Target, a bacterial WbqC family protein: MKIISHPLYLAPVPLYTKLYSGTALVIDAQSPFVKQTFRSRAVIATESGTQSLNIPVVHDGGRTAMRDVRISEHGNWRHQHWNALVSAYRKSPFFEYYADDFAHFYEERDGFLLDFNLRLHNVICELLGLEREATVITEGNIDTADACDLRHIAEPKALKALTEQPQPYYQVFARRNGFIPNLSVLDLLFNMGPEGLITLRESCL

Starting nanobody, numbered sequentially along the chain: QVQLVESGGALVQPGGSLRLSCAASGFTLSNANMRWYRQAPGKEREWVAGMIGNGGGPSYEDSVKGRFTISRDDARNTVYLQMNSLKPEDTAVYYCNVSRRYYYWGQGTQVTVSS

A model of the two together, with the target as the first chain:
């Protein structure tokens, strides 16, 4: 079964739960950018709860297709995001083993949000052992027949309204905060490492 | 080991043509996001053209649209940039970039448009 998604930044765990049960990924890169969605926002754990990491983009006034969205290099967002990830996950069991796979994303300039999001996704899939054939659609119709369309989870409200109960897994701050579902998949990866794949499988049941 | 090797840069007169090549090894191009960038002296690197994944058509920066054509030959694992009607402002080092699991750059090839 094909899984259809927008190209999300450090996407929430539910995308990867469905990707585990799927056979292929279809990325909708032709639909417009929408502010305040997981296209440019990731949610990670903190000692006191959660934090949003937002990628600034160059154009925000018109209907710009995701394939054309440029990352703004104003400010120091790369340094801020990396510092937030280090602060959140430095004490997690697997952060030290994976840090070098991610650090360079926050040191190098990408021109396009699509490329940045997909590169991160591909590294995450490799590290989880969850590689699926991906097709990026930049124009034309997207065939939804016999597919699981997850494009709605790009919206934080729609993600929060999911009725499926995620499988809990170890989180470094759970003693303080309890288990927080549906965070960035990096939360799963840094806390569970290779066993994150087992968590994804159990969440499909 | 992933490598990108650009070639085809040269000195050419205004109005001339060049074809740049980017040969890839260590991975298959067919599903990769391929982009050409260029960097003129003293300027920031800028995007020129792209061919994204196996479902998208080519795209171009406005100043090169109609003059440049990106294409790929999957059998040779190579992407091309055909540059026609070259102008002095096209003078730059041209870089091939591939985005798949990691972000890879070639070494660049110099294009100089001058009489």
């Amino acid at each position: 079964m094909k899984i259809i998604s927008h190209p999300l930044y450090l996407a929430p765990v539910p995308l990867y739960t469905k990707l585990y049960s799927g056979t292929a990924l279809v990325i909708d890169a032709q639909s417009p950018f929408v502010k305040q969605t997981f296209r440019s926002r990731a949610v990670i754990a903190t000692e006191s709860g959660t934090q949003s990491l937002n990628i600034p983009v160059v154009h925000d006034g018109g209907r710009t297709a995701m394939r054309d969205v440029r990352i703004s290099e104003h400010g120091n967002w790369r340094h801020q995001h990396w510092n937030a990830l280090v602060s959140a996950y430095r004490k997690s069991p697997f952060f030290e083993y994976y840090a070098d796979d991610f650090a360079h994303f926050y040191e190098e300039r990408d021109g396009f949000l699509l490329d940045f999001n997909l590169r991160l996704h591909n590294v995450i899939c490799e590290l989880l052992g969850l590689e699926r054939e991906a097709t990026v659609i930049t124009e034309g119709n997207i065939d939804t027949a016999d597919a699981c369309d997850l494009r709605h989870i790009a919206e934080p409200k729609a993600l929060k309204a999911l009725t499926e109960q995620p499988q809990p897994y170890y989180q470094v701050f759970a003693r303080r905060n309890g288990f927080i579902p549906n965070l960035s998949v990096l939360d799963l990866l840094f806390n569970m490492g290779p066993e994150g794949l087992i968590t994804l499988r159990e969440s499909c049941l | 080991q992933v490598q990108l090797v650009e070639s085809g840069g040269a000195l050419v007169q205004p109005g001339g043509s060049l074809r740049l090549s980017c040969a890839a090894s260590g991975f298959t191009l067919s599903n990769a996001n391929m982009r050409w960038y260029r960097q003129a002296p003293g300027k920031e690197r800028e995007w020129v053209a792209g061919m994204i994944g196996n479902g998208g058509g080519p795209s171009y920066e406005d100043s090169v649209k109609g003059r440049f054509t990106i294409s790929r030959d999957d059998a040779r694992n190579t992407v091309y940039l055909q540059m026609n009607s070259l102008k002095p402002e096209d003078t730059a080092v041209y870089y091939c970039n591939v985005s798949r699991r990691y972000y890879y750059w070639g070494q660049g090839t110099q294009v100089t448009v001058s009489s």

All structures and binding changes here are computational predictions, not observations.

## Candidate 1

What p.Ile52Thr/p.Tyr103Asp does, basically, is cut predicted binding sharply. In the starting binder, CDR2 Ile52 rests against target Leu114 and Thr138, and CDR3 Tyr103 against target Asp110 and Arg119. The candidate has no reliable pose. Less nonpolar surface at 52 or a negative charge near target Asp110 could be responsible. The starting design remains the incumbent.

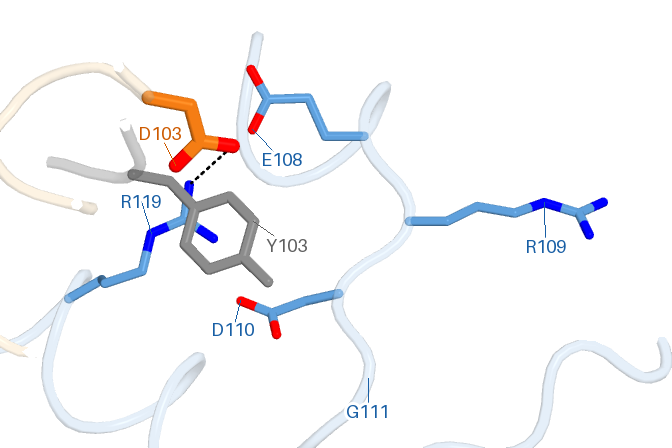
Binder p.Tyr103Asp near target Asp110 and Arg119, with the old side chain gray, the new one orange and target residues blue. Here and below, any dashes link polar atoms that lie close in one sampled model; the discussion ignores those that don't recur across predictions.

## Candidate 2

According to the prediction, p.Ile52Leu/p.Arg100Tyr makes the binder better at holding the target. Leu52 keeps target Thr138 but loses Leu114. In CDR3, Arg100's backbone hydrogen bond to target Asn122 gives way to Tyr100 grazing Arg119 and Asn122. Elsewhere, binder Gly56 gains a backbone-to-backbone hydrogen bond with target strand residue Val136, while binder Trp47 leaves target Arg70. The new bond may help, since the mutated residues' own contacts explain little. Both mutations carry forward.

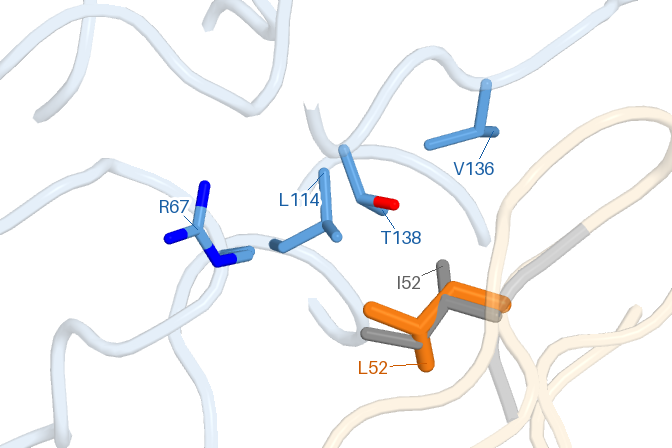
Binder p.Ile52Leu with target Arg67, Leu114, Val136 and Thr138.

## Candidate 3

Bearing p.Gly57Ala/p.Arg101Glu, the binder is predicted to bind far less strongly. The incumbent's Gly57, in CDR2, hydrogen-bonds through its backbone to target Thr138. Its Arg101, in CDR3, lies against target Val123 and forms a salt bridge with Glu126. The candidate cannot be placed with confidence. Charge repulsion from target Glu126 is plausible, as is strain from replacing a flexible glycine. Neither mutation is kept.

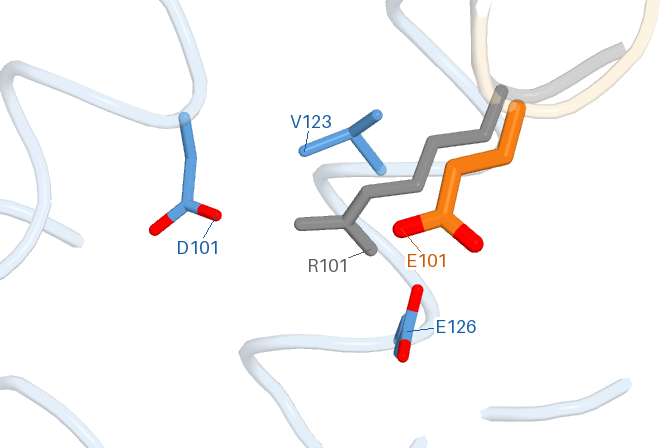
Binder p.Arg101Glu with target Asp101, Val123 and Glu126.

## Candidate 4

As for p.Leu52Asp/p.Ser99Lys/p.Arg101Lys, the binder ends up binding much worse in the model, with no dependable pose. The mutations put a charge where Leu52 met target Thr138. They also lengthen CDR3 Ser99, which sat against target Asp115 and Arg119 and hydrogen-bonded to the Asp115 backbone. Keeping a positive charge at 101, the partner of target Glu126, does not rescue the combination. The incumbent stays.

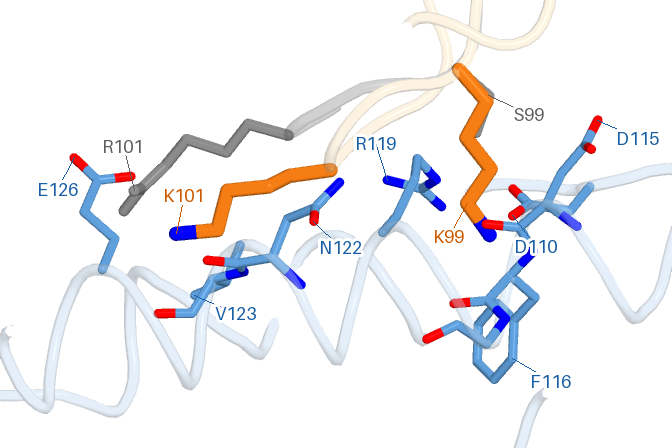
Binder p.Arg101Lys and p.Ser99Lys laid onto the incumbent's pose, near target Asp115, Arg119 and Glu126.

## Candidate 5

For p.Asn33Ile/p.Gly55Asp, predicted binding improves relative to the incumbent. In CDR1, Asn33's hydrogen bond to target Asp115 is exchanged for Ile33 packing against Asp115 and Leu118. In CDR2, Gly55 only brushed target Thr135 and Val136, whereas Asp55 settles against Thr135. Covering the helix's nonpolar leucine and fitting closer to the strand could each contribute. Both mutations carry forward.

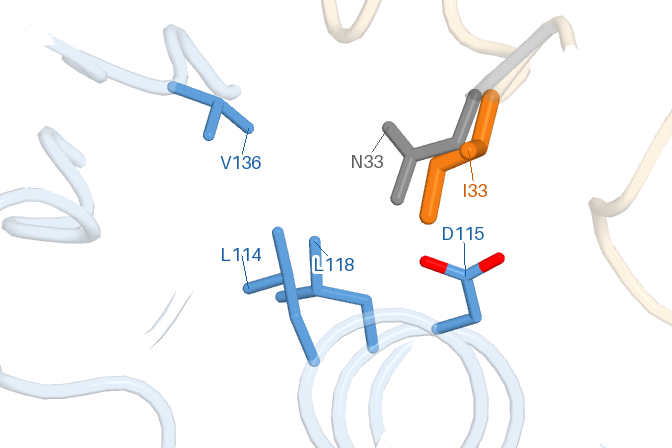
Binder p.Asn33Ile with target Leu114, Asp115, Leu118 and Val136.

## Candidate 6

What p.Gly57Ser/p.Arg101Tyr does is weaken predicted binding greatly. Ser57 turns a faint contact with target Thr138 into a backbone hydrogen bond. Tyr101, however, only skims target Arg119 and Asn122, giving up arginine's Val123 packing and its salt bridges to target Asp101 and Glu126. Binder Asp55, Gly56 and Tyr102 also lose their holds on target Thr135, Val136 and His104, respectively, suggesting that both loops loosen. The pair is dropped.

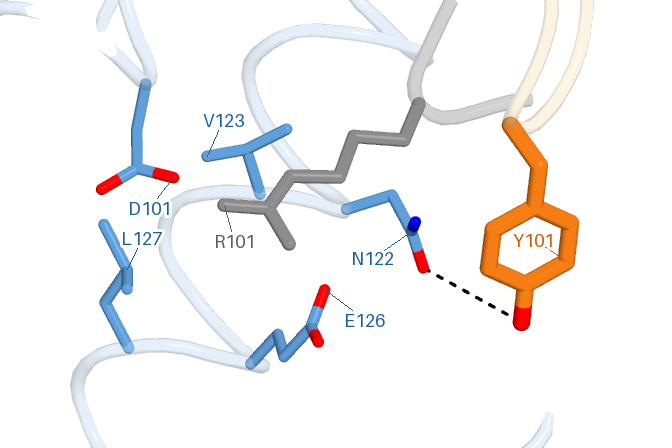
Binder p.Arg101Tyr with target Asp101, Asn122, Val123 and Glu126.

## Candidate 7

The model has p.Asp55Ile/p.Arg101Asn making the binder far worse at holding the target. Isoleucine replaces the aspartate lying against target Thr135, and neutral asparagine cannot reproduce arginine's salt bridges to target Asp101 and Glu126. No trustworthy pose emerges to show which change matters more. The incumbent stands.

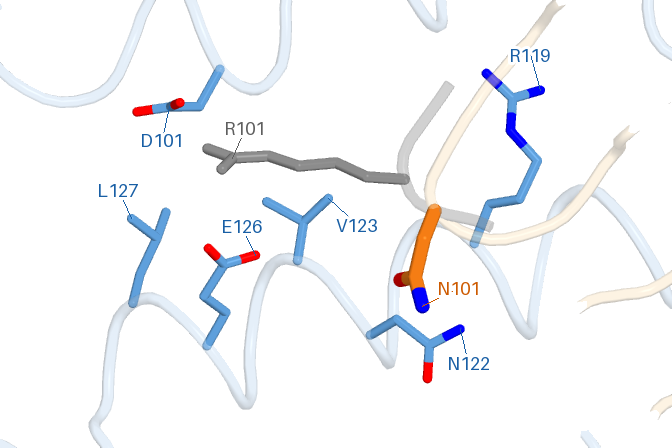
Binder p.Arg101Asn laid onto the incumbent's pose, near target Asp101, Val123 and Glu126.

## Candidate 8

With p.Leu52Phe/p.Arg101Phe, the binder is expected to bind less strongly. Phe52 extends leucine's contact with target Thr138 to Arg67 and Leu114. Phe101 loses arginine's salt bridges and Val123 packing and scarcely reaches target Asn122. The bond between binder Gly56 and target Val136 also disappears. These losses may outweigh the broader packing at 52. Neither mutation is retained.

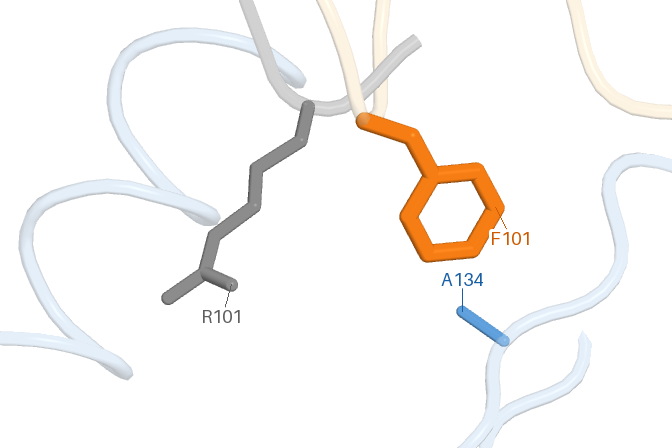
Binder p.Arg101Phe near target Ala134, with the old binder laid onto the new pose.

## Candidate 9

As for p.Ile33Val/p.Tyr102Asn, computed binding ends up much worse, and the pose is uncertain. Both side chains shrink: Ile33 lay against target Asp115 and Leu118, and CDR3 Tyr102 against target His104. Reduced packing at either site could account for the result. The incumbent is unchanged.

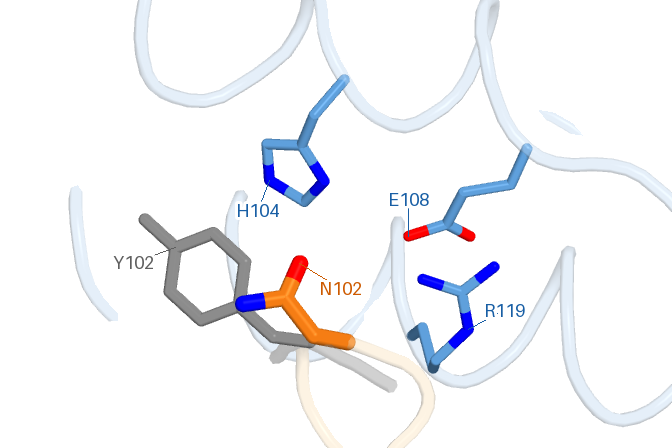
Binder p.Tyr102Asn with target His104, Glu108 and Arg119.

## Candidate 10

For p.Ser99Leu, predicted binding deteriorates severely. Ser99 sits against target helix residue Arg119, and leucine alone is enough to leave the binder without a credible pose. Together with the earlier lysine variant, this suggests little room for a large side chain here. Serine stays.

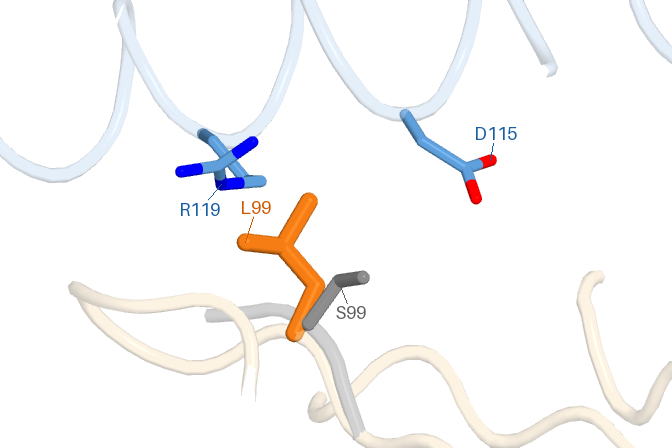
Binder p.Ser99Leu laid onto the incumbent's pose, near target Asp115 and Arg119.

## Candidate 11

What p.Tyr103Ser does, basically, is give predicted binding a large boost. Tyr103 hydrogen-bonded to target Asp110 and lay against both it and Arg119, while Ser103 keeps only Arg119. Binder Asp55 and Gly56 also lose their contacts with target Thr135 and Val136. The contacts do not explain the gain, though a small, neutral side chain may let CDR3 settle more easily. The mutation carries forward.

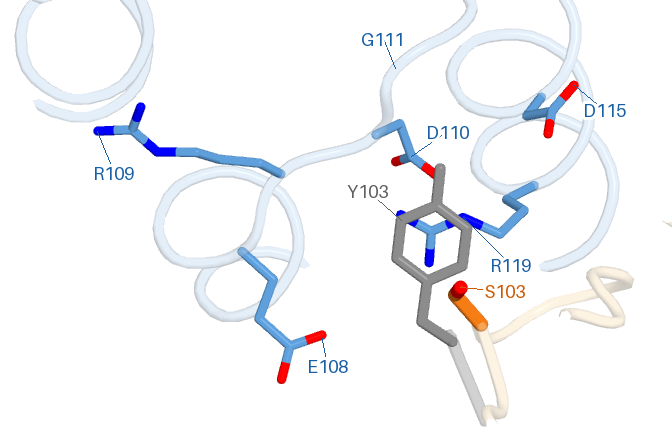
Binder p.Tyr103Ser with target Asp110, Asp115 and Arg119.

## Candidate 12

According to the prediction, p.Tyr100Asp leaves the binder much worse at holding the target. In the incumbent, Tyr100 packs against target Asn122 and hydrogen-bonds to it through the backbone. Asp100 makes only glancing contact with Asn122 and Arg119. Binder Asp55 regains target Thr135, but Ser103 loses target Arg119. A short, charged side chain probably supports CDR3 against this helix less well than the ring does. Tyrosine stays.

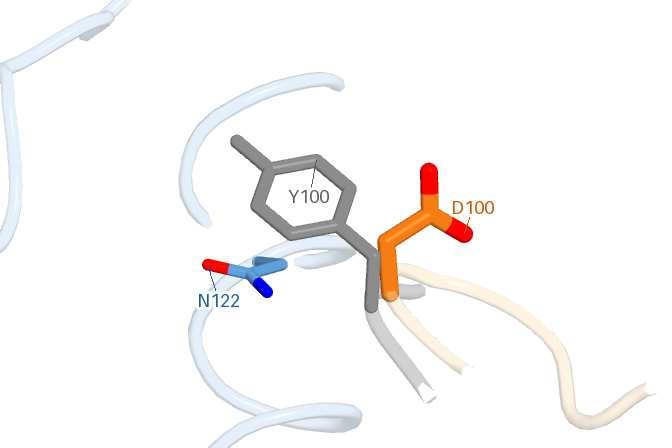
Binder p.Tyr100Asp beside target Asn122.

## Candidate 13

Bearing p.Asn31Lys/p.Arg35Met, the binder binds far less strongly in the model and has no convincing pose. Both positions are in CDR1. Asn31 hydrogen-bonded to target Glu133, while Arg35 lay against target Phe112 and formed a salt bridge with Asp115. Methionine offers length without charge, so the missing salt bridge is a likely cause, though it is not tested alone. The pair is dropped.

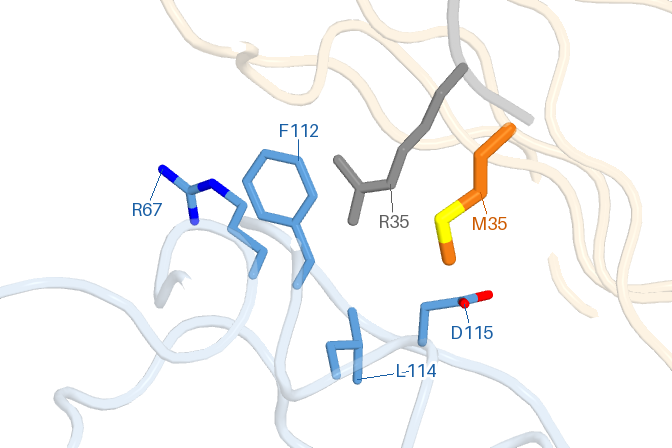
Binder p.Arg35Met with target Phe112, Leu114 and Asp115.

## Candidate 14

With p.Ile33Arg/p.Arg101Ala, the binder ends up with much worse predicted binding. Arg33 keeps isoleucine's contacts with target Leu114 and Asp115, adding Leu118 and a salt bridge to Asp115. Ala101 retains target Asn122 but loses Val123 and the salt bridge to Glu126. Alanine may cover too little of the helix, or Arg33 may crowd binder Arg35, which already pairs with target Asp115. The incumbent stays.

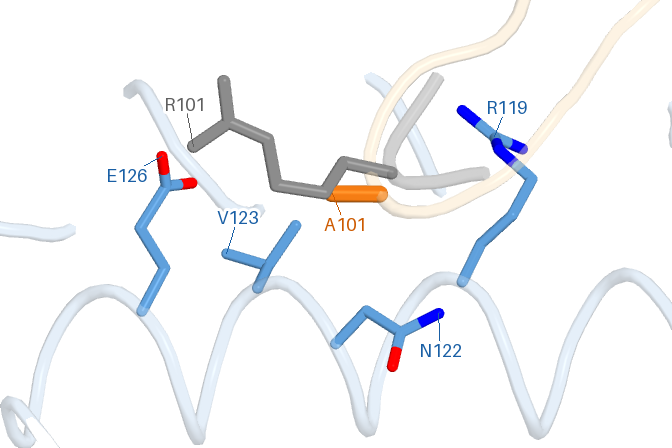
Binder p.Arg101Ala with target Asn122, Val123 and Glu126.

## Candidate 15

For p.Asn31Lys/p.Asn54Ser/p.Pro58Thr, computed binding improves on the incumbent. Lys31 gives up asparagine's hydrogen bond to target Glu133 and finds no lasting partner. In CDR2, Asn54 hardly met target Thr135, whereas Ser54 packs against it and hydrogen-bonds to the Ala134 backbone. Neither proline nor threonine at 58 contacts the target consistently. Serine's fit along the strand is the most visible explanation, but it is not isolated. All three mutations carry forward.

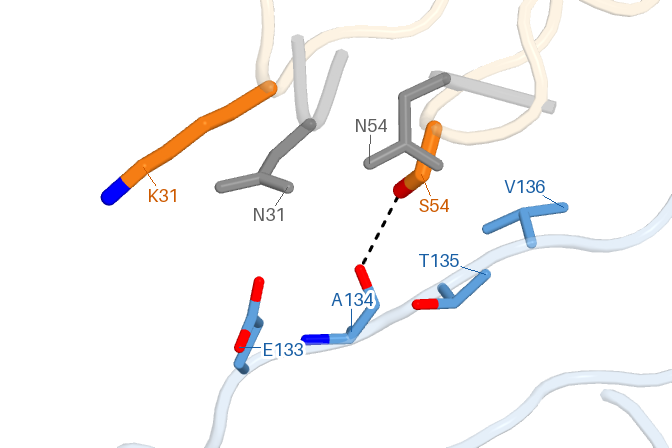
Binder p.Asn54Ser and p.Asn31Lys along target Glu133, Ala134, Thr135 and Val136.

## Candidate 16

What p.Asp55Glu/p.Gly57Asp does is leave predicted binding about as it was. The incumbent's Asp55 touches target Ile137 and hydrogen-bonds to the Thr138 side chain and backbone. Glu55 has no stable contact, but Asp57 takes over those hydrogen bonds and packs against Thr138, which glycine only brushed. Binder Ser54 gains a backbone bond with target Val136, and Leu52 loses target Arg67. One aspartate seems to stand in for the other. The incumbent is retained.

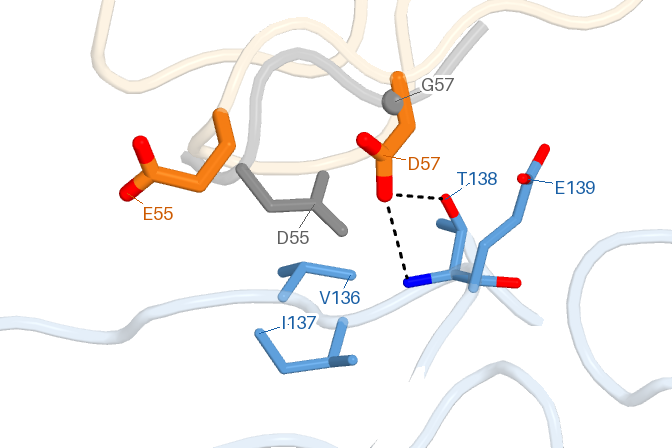
Binder p.Asp55Glu and p.Gly57Asp with target Ile137, Thr138 and Glu139.

## Candidate 17

According to the prediction, p.Leu52Phe/p.Arg101Thr makes the binder better at holding the target. Phe52 adds target Leu114 to leucine's contacts with Arg67 and Thr138. Thr101 keeps packing against target Asn122 and Val123, but loses arginine's backbone hydrogen bond to Arg119 and salt bridges to Glu126 and Glu131. Binder Lys31, Ile33 and Ser54 gain contacts with target Glu133, Leu118 and Val136, respectively.

Those salt bridges are thus dispensable in this setting. Compact, branched threonine may suit the helix better than the phenylalanine of candidate 8, which also carried Phe52, though other positions have changed since. Both mutations are kept.

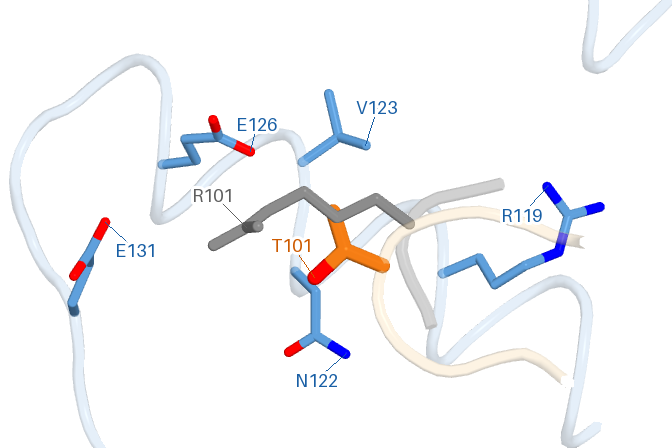
Binder p.Arg101Thr with target Asn122, Val123, Glu126 and Glu131.

## What the target wants

Candidate 17 is the best design overall, with a confidently modelled interface and far better predicted binding than the start.

Final sequence: QVQLVESGGALVQPGGSLRLSCAASGFTLSKAIMRWYRQAPGKEREWVAGMFGSDGGTSYEDSVKGRFTISRDDARNTVYLQMNSLKPEDTAVYYCNVSYTYSYWGQGTQVTVSS

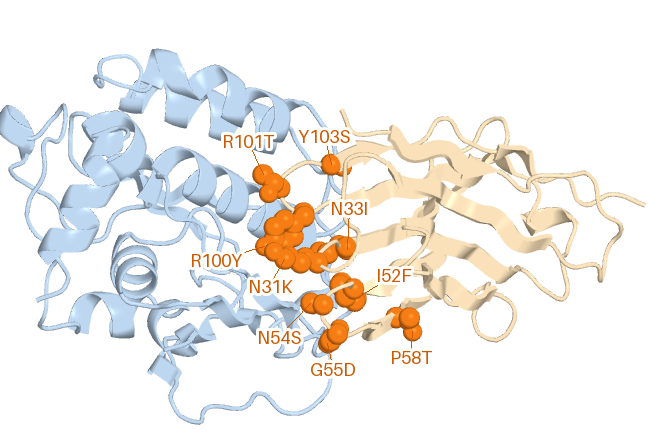
The final complex, with the target pale blue, the binder pale orange and side chains that differ from the start as orange spheres.

Around the target's Leu114 and Leu118, the predictions favor nonpolar packing from binder Ile33 and Phe52. Positive charges meet the acidic residues nearby, with binder Arg35 pairing with target Asp115 and Lys31 with Glu133. Binder Arg35 and framework Trp47 also cover target Phe112.

Along the target's strand and following loop, from Thr135 to Glu139, the predictions favor short hydrogen-bonding side chains in CDR2: Ser54 and an aspartate that reaches target Thr138, here Asp55.

On the target helix from Arg119 to Glu126, they favor small serines at binder 99 and 103 and a tyrosine at 100. Binder Thr101, accepted alongside Phe52, packs against this helix, and Tyr102 hydrogen-bonds to target Glu126.

The clearest things to avoid are bulk at binder 99 and aspartate at 100. Polar residues at 52, loss of Arg35, and every replacement tried for Arg101 except threonine also accompany weaker predicted binding, but only in combination with other mutations.